Editing a nanobody against a CAP domain-containing protein

The target is a CAP domain-containing protein from Rhodobacterales.

Target sequence: MRLTKSIVALALGSAILAGCNNTGSAPGPEEVRASVSVAPRAELVAAAIVNAQRKRMGLAELEYAPQVSGIARLFASEVSNQTSLSHQSASGAGPGDRLAAGGVQACTFAENIARGQTSPEDVVQSWMASPPHRANILNSRATQYGLGYDPEGQAWVLLLVKPC

Starting nanobody, numbered sequentially along the chain: QVQLVETGGGLVQAGGSLRLSCAASGNIFSIKFMGWFRQAPGKQRELVAAITRAGIANYADSVKGRFTISRDNTKGSVYLQMNSLKPEDTAVYYCAASKEIAEGLWESYWGRGTQVTVSS

The predicted pose of the binder on its target:
Amino acid sequence: MRLTKSIVALALGSAILAGCNNTGSAPGPEEVRASVSVAPRAELVAAAIVNAQRKRMGLAELEYAPQVSGIARLFASEVSNQTSLSHQSASGAGPGDRLAAGGVQACTFAENIARGQTSPEDVVQSWMASPPHRANILNSRATQYGLGYDPEGQAWVLLLVKPC
Amino acid sequence: QVQLVETGGGLVQAGGSLRLSCAASGNIFSIKFMGWFRQAPGKQRELVAAITRAGIANYADSVKGRFTISRDNTKGSVYLQMNSLKPEDTAVYYCAASKEIAEGLWESYWGRGTQVTVSS
């Protein structure tokens, strides 16, 4: 597959979103809930692979959290349109802000993002080949996950959370 | 690690103003995001405003134009200027900070909260 140009390792080159007075806010609980009405097959397969990797390492399976997946899916739509991959929204919100605004109170959380992988196998393989992203998937403190895929820009967002 | 202490809450009449302050102590230079959240009785905690280390702010729609968040990176302080207060702004207000402890991994820290009561 020749869709490796958005390798997860390139996410290290965060562009500072400078100078814009962002007046928007992260999506609220109702908008997030609406975004989880149907889980695409790609998200389900990617999540199953993530949990298979954790099982291989003797870790507990992550529980699906629909609200977390809705937050991830909405951010994946934004990631599709970013000039450079960033955990920061155009509004200035980080992943913790997006989780809280969507009604999720997480005390520990991690986020993996990727763009350009067209299959769930490719995206999880890319994350597992990147030491910091692999460490997030194998984080023993996380108990829940949400996963979002935007097919328009081939963007993937995985959130791993430990609720407060 | 990081400790957060809120001050400035109180009772105020509708249309009035309050200024909340939050002082962070500990390793304040590792904090990427600071913000204010609120929780009214029987409701979920919601984001009010957040600000990055670079000063990029965002606001909940319900407070936009009335509230202003600001941050002093040197002191590790974050402030919330609340103008044109309404009874629906009544809540416990919590200071929060997020620290990236590894690439893509964050921990959140929360203050104990300060009560804001807006009488009609």
């Amino acid at each position: 597959m020749r869709l490796t140009k958005s390798i997860v390792a390139l996410a290290l080159g965060s562009a500072i979103l400078a100078g814009c007075n962002n007046t928007g806010s992260a999506p609220g609980p109702e908008e997030v809930r609406a975004s989880v009405s149907v889980a695409p097959r790609a998200e389900l397969v990617a999540a199953a692979i993530v949990n298979a990797q954790r099982k291989r390492m003797g870790l507990a399976e992550l529980e699906y959290a629909p609200q977390v997946s809705g937050i991830a899916r909405l951010f994946a739509s934004e990631v599709s349109n970013q000039t450079s991959l960033s955990h920061q929204s155009a509004s200035g919100a980080g992943p913790g802000d997006r989780l809280a605004a969507g009604g999720v109170q997480a005390c520990t959380f991690a986020e993996n993002i990727a763009r350009g992988q067209t299959s769930p196998e490719d995206v999880v393989q890319s994350w597992m080949a990147s030491p910091p992203h692999r460490a997030n998937i194998l984080n023993s403190r996380a108990t829940q996950y949400g996963l979002g895929y935007d097919p328009e820009g081939q963007a993937w967002v995985l959130l791993l959370v430990k609720p407060c | 690690q990081v400790q957060l202490v809120e001050t400035g809450g109180g009772l105020v009449q509708a249309g009035g103003s309050l200024r909340l302050s939050c002082a962070a102590s500990g390793n304040i230079f590792s904090i990427k995001f600071m913000g204010w959240f609120r929780q009214a009785p029987g409701k979920q905690r919601e984001l009010v405003a957040a600000i990055t280390r670079a000063g990029i702010a965002n606001y909940a729609d319900s407070v936009k134009g009335r509230f202003t968040i600001s941050r002093d990176n040197t002191k590790g302080s974050v402030y919330l200027q609340m103008n044109s207060l309404k009874p629906e702004d009544t809540a416990v207000y919590y200071c929060a900070a997020s620290k990236e402890i590894a690439e893509g991994l964050w921990e959140s820290y929360w203050g104990r909260g300060t009560q804001v009561t807006v009488s009609s």

All structures and outcomes here are computed predictions, and none has been measured in an experiment.

Once N58T, Y59R, G104A and S108K are in the sequence, predicted affinity is lower than at the start. In the starting binder, CDR2 Asn58 hydrogen-bonds to the backbone of target Ser91, and Tyr59 grazes target Gly24 and Ser25. In CDR3, Gly104 and Ser108 pair backbone to backbone with target strand residues Glu111 and Cys107, and the Gly104 backbone also bonds to target Asn136. The mutant has no reliable placement, and no single edit can be blamed. The starting sequence remains the working design.

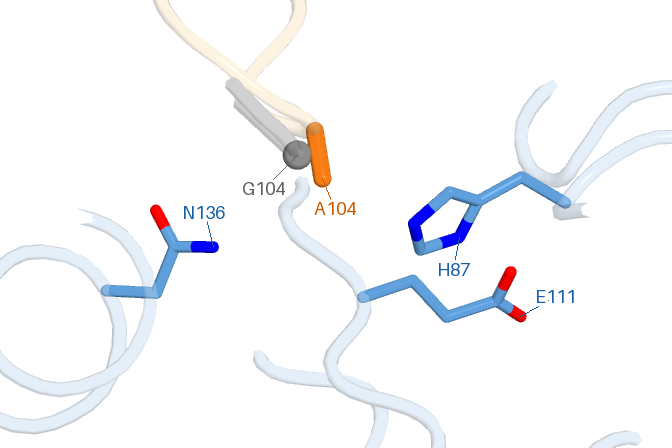
G104A near target His87, Glu111 and Asn136, with the old side chain in gray, the new one in orange and target residues in blue. The close-ups each come from a single predicted structure, whose polar contacts are dashed; the discussion ignores those that don't recur across predictions.

Mutant W106E gives a predicted gain in affinity. Binder Trp106, in CDR3, lies against target His87, Pro95 and Phe109 and pairs with the Phe109 backbone. Glutamate keeps only the contacts with Phe109, and the pose shifts. Binder Phe33 moves from target Gly94 onto the helix at Gly96, Asp97 and Ala100, while framework Phe37 and Leu47 leave target Ala100 and Ala101. The gain may come from this reseating more than from glutamate itself. This mutant becomes the working design.

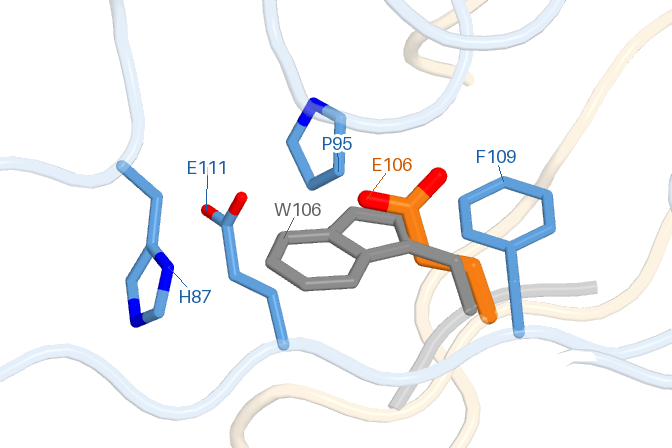
W106E with target His87, Pro95, Phe109 and Glu111.

Predicted affinity after A54V is about unchanged. Binder Ala54, in CDR2, has no lasting contact, and valine only brushes target Ser91 and Gly92. Binder Phe37 also regains target Ala100. Position 54 seems too peripheral for a little extra bulk to matter, and the edit is not kept.

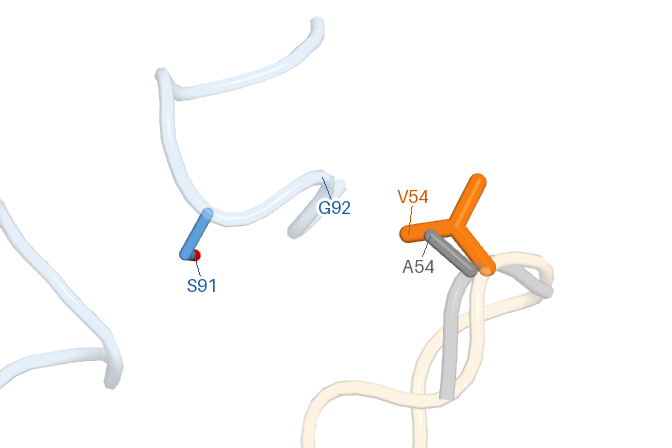
A54V beside target Ser91 and Gly92.

The L105F mutant is predicted to bind far less strongly than the working design. Binder Leu105 rests on target Ala110, between the CDR3 residues that pair with the target strand. With phenylalanine, no dependable pose emerges. A rigid ring may fit poorly where the backbones must lie so close. Leucine stays.

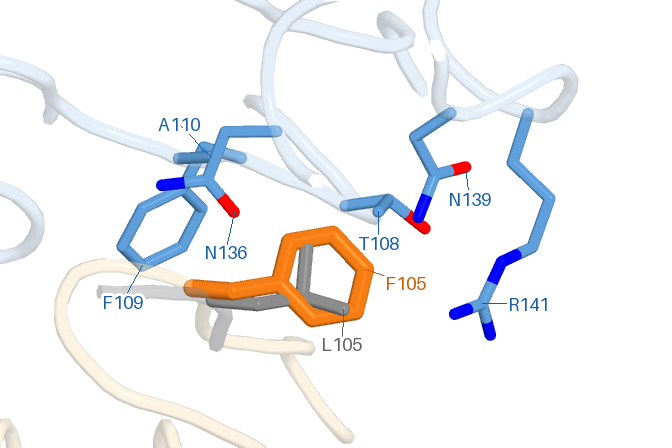
L105F among target Thr108, Phe109, Ala110, Asn136, Asn139 and Arg141.

Computed affinity following A50V turns out much lower. Binder Ala50, at the base of CDR2, only just reaches target Asp97, and the valine mutant cannot be placed with confidence. That faint contact does not explain the loss, though a branched side chain could crowd its neighbours in the binder. The edit is dropped.

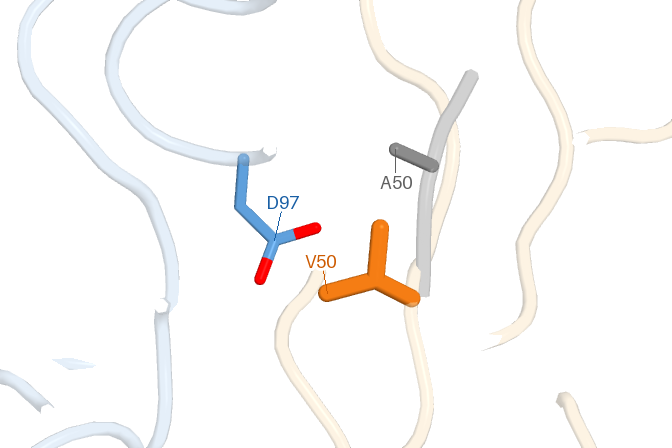
A50V near target Asp97.

With L105I in the sequence, affinity is expected to be far lower. Isoleucine matches the size and greasiness of the binder leucine lying on target Ala110, yet it yields no trustworthy pose. Together with the phenylalanine result, this suggests that shape matters here and hydrophobicity alone is not enough. The working design keeps Leu105.

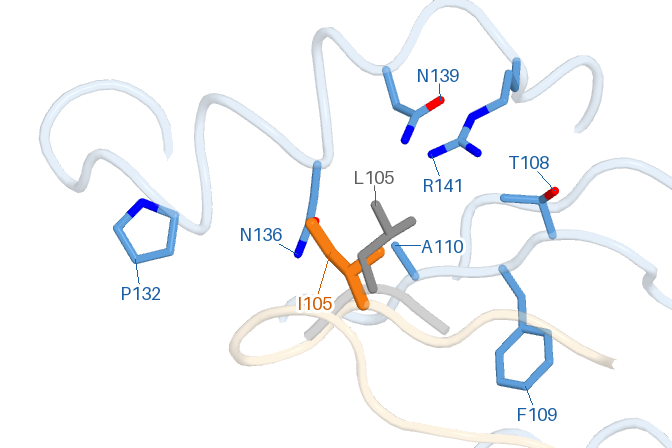
L105I, laid onto the earlier design's pose, with target Phe109, Ala110, Asn136 and Arg141 among the residues drawn.

Mutant I101W brings a large predicted loss of affinity. Binder Ile101, in CDR3, makes only glancing contact with target Arg141. Tryptophan can in principle stack on arginine, but this mutant finds no convincing pose. Its bulk may disturb the loop that presents the pairing strand, so isoleucine is retained.

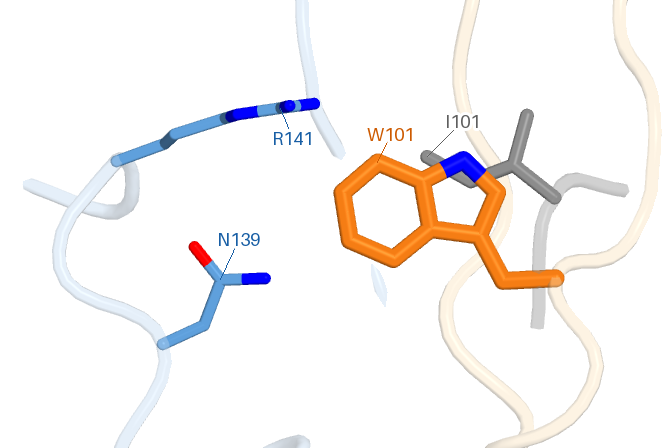
I101W near target Asn139 and Arg141.

Modelled affinity after I51H is sharply reduced. Binder Ile51, in CDR2, scarcely meets target Asp97, and the histidine mutant has no reliable placement. This position usually points into a nanobody's core, so a polar ring may unsettle the support for CDR2. The working design stands.

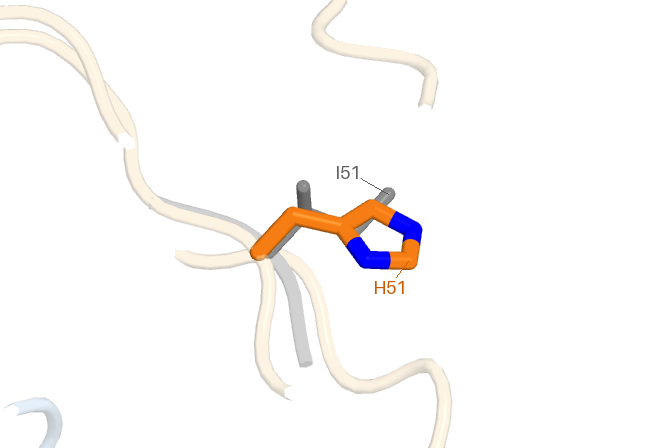
I51H laid onto the earlier design's pose, with no target residue close enough to be drawn.

The mutant combining A54V, I56T, K99A and E106W is predicted to bind far more strongly than the working design. Binder Trp106 again covers target His87, Pro95 and Phe109, a cluster of rings well suited to an indole. In CDR2, Ile56 merely leans on target Ser91, whereas threonine also hydrogen-bonds to its backbone and reaches target Ser25. Binder Val54 skims target Ser91 and Gly92, and position 99 has no stable contact as lysine or alanine.

Elsewhere, the binder Gly104 backbone gains a bond to target Asn136, binder Glu107 packs against and bonds to target Thr108, and binder Asn58 loses a bond to the backbone of target Ala26. The return of tryptophan suggests that its value depends on the surrounding sequence and pose, but the credit cannot be divided. All four edits enter the working design.

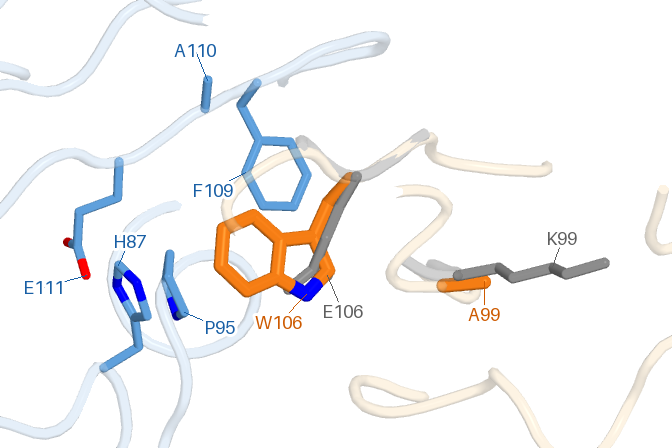
E106W and K99A, with target His87, Pro95, Phe109, Ala110 and Glu111.

Predicted affinity following K32D turns out higher. Neither lysine nor aspartate at this CDR1 position holds a contact with the target, so contacts do not explain the gain. An effect on loop shape or overall charge is possible. Asp32 is carried forward in the working design.

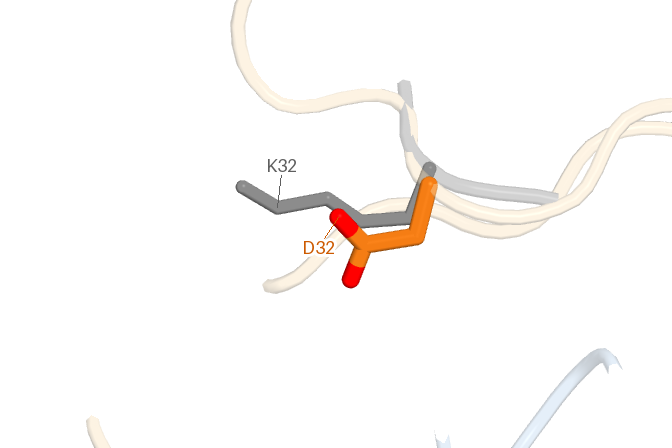
K32D, with no target residue close enough to be drawn.

Once F33W is in place, predicted affinity is much lower. Tryptophan meets the same target helix residues as binder Phe33, namely Gly96, Asp97 and Ala100, and binder Leu105 settles onto target Ala110. These contacts give no reason for the drop, although the larger ring may sit less comfortably on the helix. Phenylalanine stays.

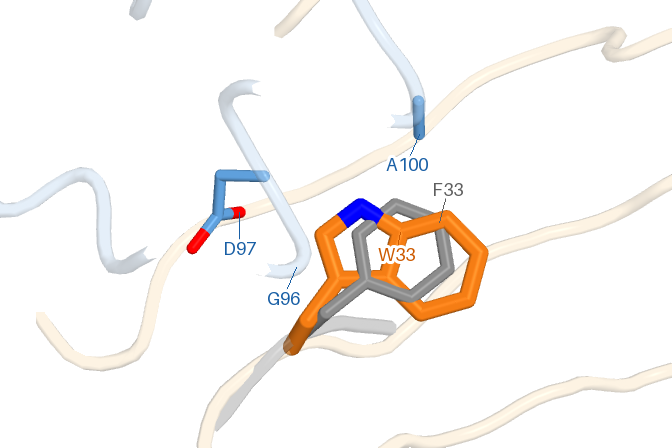
F33W against target Gly96, Asp97 and Ala100.

Mutant V54N comes out roughly level in predicted affinity. Binder Asn54 grazes target Ser91 and Gly92 just as valine does, and nearby binder Thr52 picks up a hydrogen bond to the Ser91 backbone. This edge position appears indifferent to whether a small side chain is polar. The working design keeps valine.

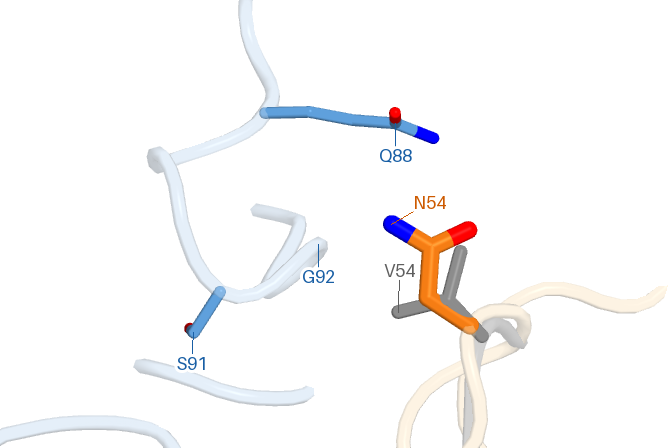
V54N beside target Gln88, Ser91 and Gly92.

Predicted affinity after N58D, G104S, L105V and W106F is reduced. Binder Asp58 turns the light touch of asparagine into packing on target Gly24 and Ser25, with hydrogen bonds to Ser25. Binder Ser104 bonds to target His87 and still pairs with Glu111, but lacks glycine's backbone bond to Asn136. Binder Val105, like leucine in the working design, only skims the area around target Ala110. Binder Phe106 keeps target Pro95 and Phe109 but not His87, and binder Asp32 comes near the like charge of target Asp97. The new bonds apparently fail to offset these costs, and none of the edits is kept.

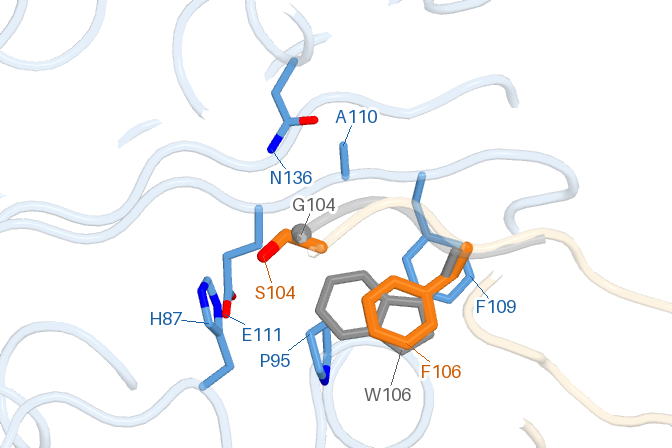
W106F and G104S with target His87, Pro95, Phe109, Glu111 and Asn136.

The mutant carrying I51S, T56L, E107R and S108D is expected to bind far less strongly than the working design. It adopts a different pose. Binder Ser51 loses isoleucine's faint contact with target Asp97, and Leu56 lands on target Ala100 and Ala101, away from threonine's partners Ser25 and Ser91. Binder Glu107 bonds to target Thr108 and forms a salt bridge with Arg141, whereas arginine holds nothing. Binder Asp108 takes over those partners but gives up serine's bonds to the backbones of target Ala106 and Cys107. Moving the acid along by one residue may pull the strand out of register, though the edits are not separated. All are discarded.

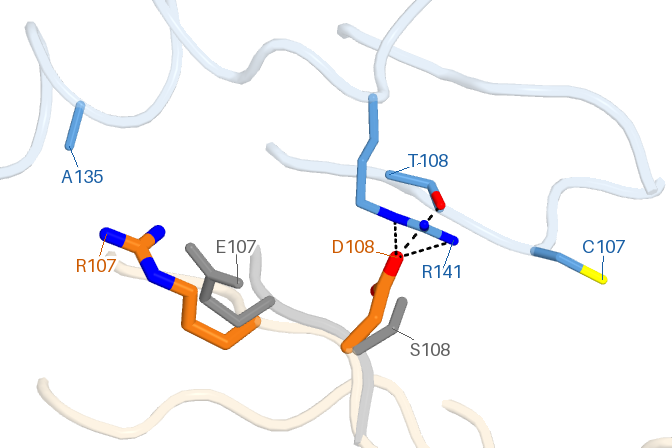
S108D and E107R, with the old binder laid onto the new pose, near target Cys107, Thr108, Ala135 and Arg141.

Computed affinity following F33T turns out lower. Binder Thr33 still touches target Gly96 and Asp97 and adds hydrogen bonds to the side chain and backbone of Asp97, but it no longer reaches Ala100. With tryptophan also disfavored, the helix seems to suit a flat, nonpolar group of phenylalanine's size. The edit is set aside.

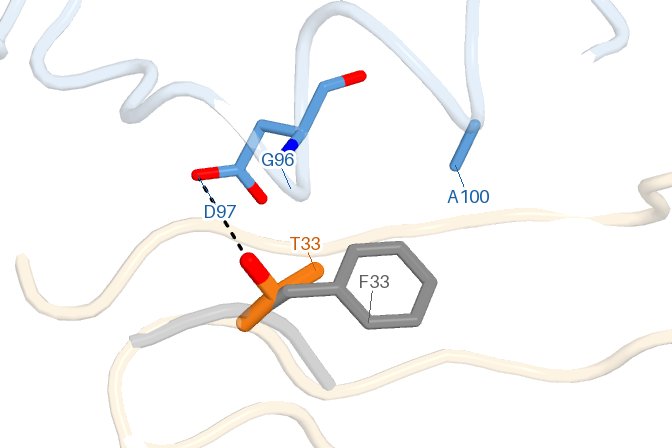
F33T against target Gly96, Asp97 and Ala100.

With W106Q in the sequence, affinity is predicted to be lower. Glutamine keeps its packing and backbone pairing with target Phe109 but gives up His87 and Pro95. Binder Gly104 and Glu107 lose their bonds to target Asn136 and Thr108, binder Thr52 leaves target Asp97, and binder Asp32 approaches that same acid. Unlike the earlier glutamate edit, this one replaces a tryptophan that appears to steady the wider interface in its present setting. Trp106 remains.

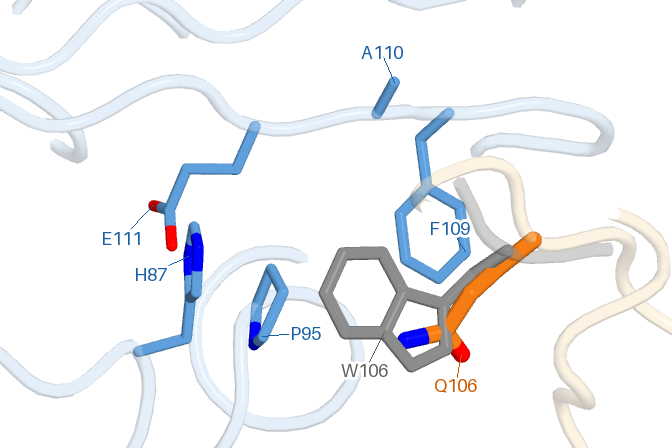
W106Q with target His87, Pro95, Phe109, Ala110 and Glu111.

The mutant with F33N, T56A, N58H and S108G shows a large predicted loss of affinity. Binder Asn33 keeps only target Asp97 from phenylalanine's helix patch. Binder Ala56 touches target Ser91 but has no hydroxyl to bond with it, while His58 rests on target Ser25, which asparagine only brushes. Binder Gly108 still pairs with target Cys107 but loses serine's packing there and its bond to Ala106. Binder Glu107 also stops packing on target Thr108. The loss plausibly reflects thinning at several sites together, and the working design is unchanged.

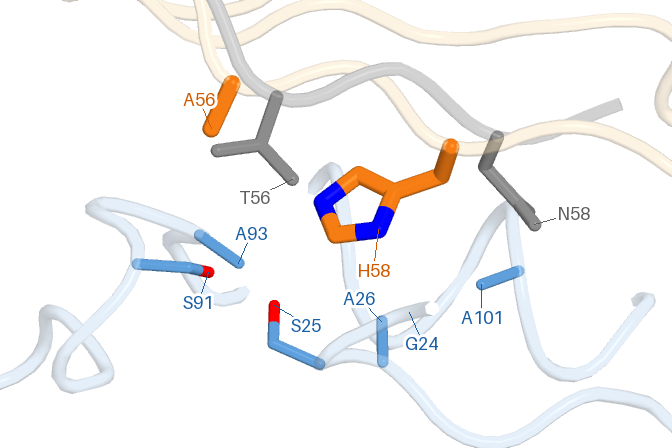
N58H and T56A near target Gly24, Ser25, Ala26, Ser91, Ala93 and Ala101.

Modelled affinity after F33L, T56P, N58L and E107Y is greatly reduced. The mutant has no dependable pose, so new contacts cannot be read. The edits remove the binder's ring on the target helix, the hydroxyl by target Ser91, the amide near target Ser25 and the acid facing target Arg141. Proline also constrains the CDR2 backbone. Any of these could contribute, and none is adopted.

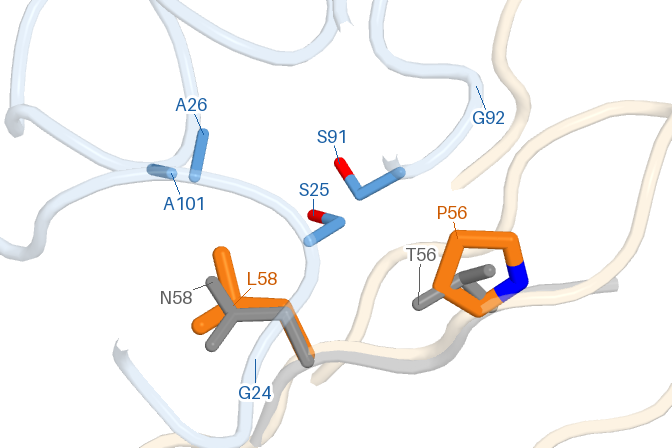
T56P and N58L, laid onto the earlier design's pose, with target Gly24, Ser25, Ala26, Ser91, Gly92 and Ala101.

The best design overall carries K32D, A54V, I56T and K99A, with Trp106 as in the starting sequence. It has a confidently modelled interface and is predicted to bind far more strongly than the start.

Final sequence: QVQLVETGGGLVQAGGSLRLSCAASGNIFSIDFMGWFRQAPGKQRELVAAITRVGTANYADSVKGRFTISRDNTKGSVYLQMNSLKPEDTAVYYCAASAEIAEGLWESYWGRGTQVTVSS

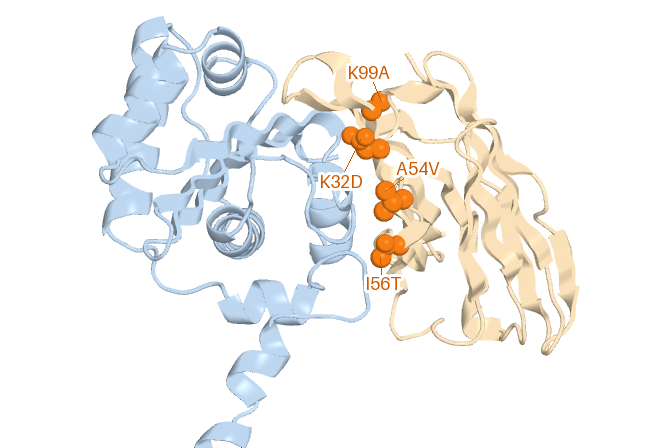
The whole final complex, with the target in pale blue, the binder in pale orange and side chains that differ from the start as orange spheres.

The predictions favor a binder whose CDR3 runs along the target strand, with Gly104, Trp106 and Ser108 pairing with the backbones of target Glu111, Phe109 and Cys107. In the final setting, position 106 does best with a large aromatic spanning target His87, Pro95 and Phe109, although glutamate is preferred in the starting sequence. The favored binder also has leucine at 105, an acid at 107 facing target Arg141 and Thr108, and small residues at 104 and 108, though the evidence for 104, 107 and 108 comes only from combined edits.

On the target helix, the predictions favor binder Phe33 across Gly96, Asp97 and Ala100, with Thr52 alongside. A small hydroxyl side chain at binder position 56 suits the backbone of target Ser91. Binder Glu103 on target Pro132, and framework Phe37 and Trp110 on target Gln105 and Cys164, extend the interface but are untested. Aspartate is preferred to lysine at binder position 32 for unclear reasons, and position 54 tolerates alanine, valine or asparagine.

The predictions argue against extra bulk at binder positions 33, 50 and 101, histidine at 51, phenylalanine or isoleucine at 105, and trading the fitted rings at 33 and 106 in the final design for smaller polar groups, even when that adds hydrogen bonds.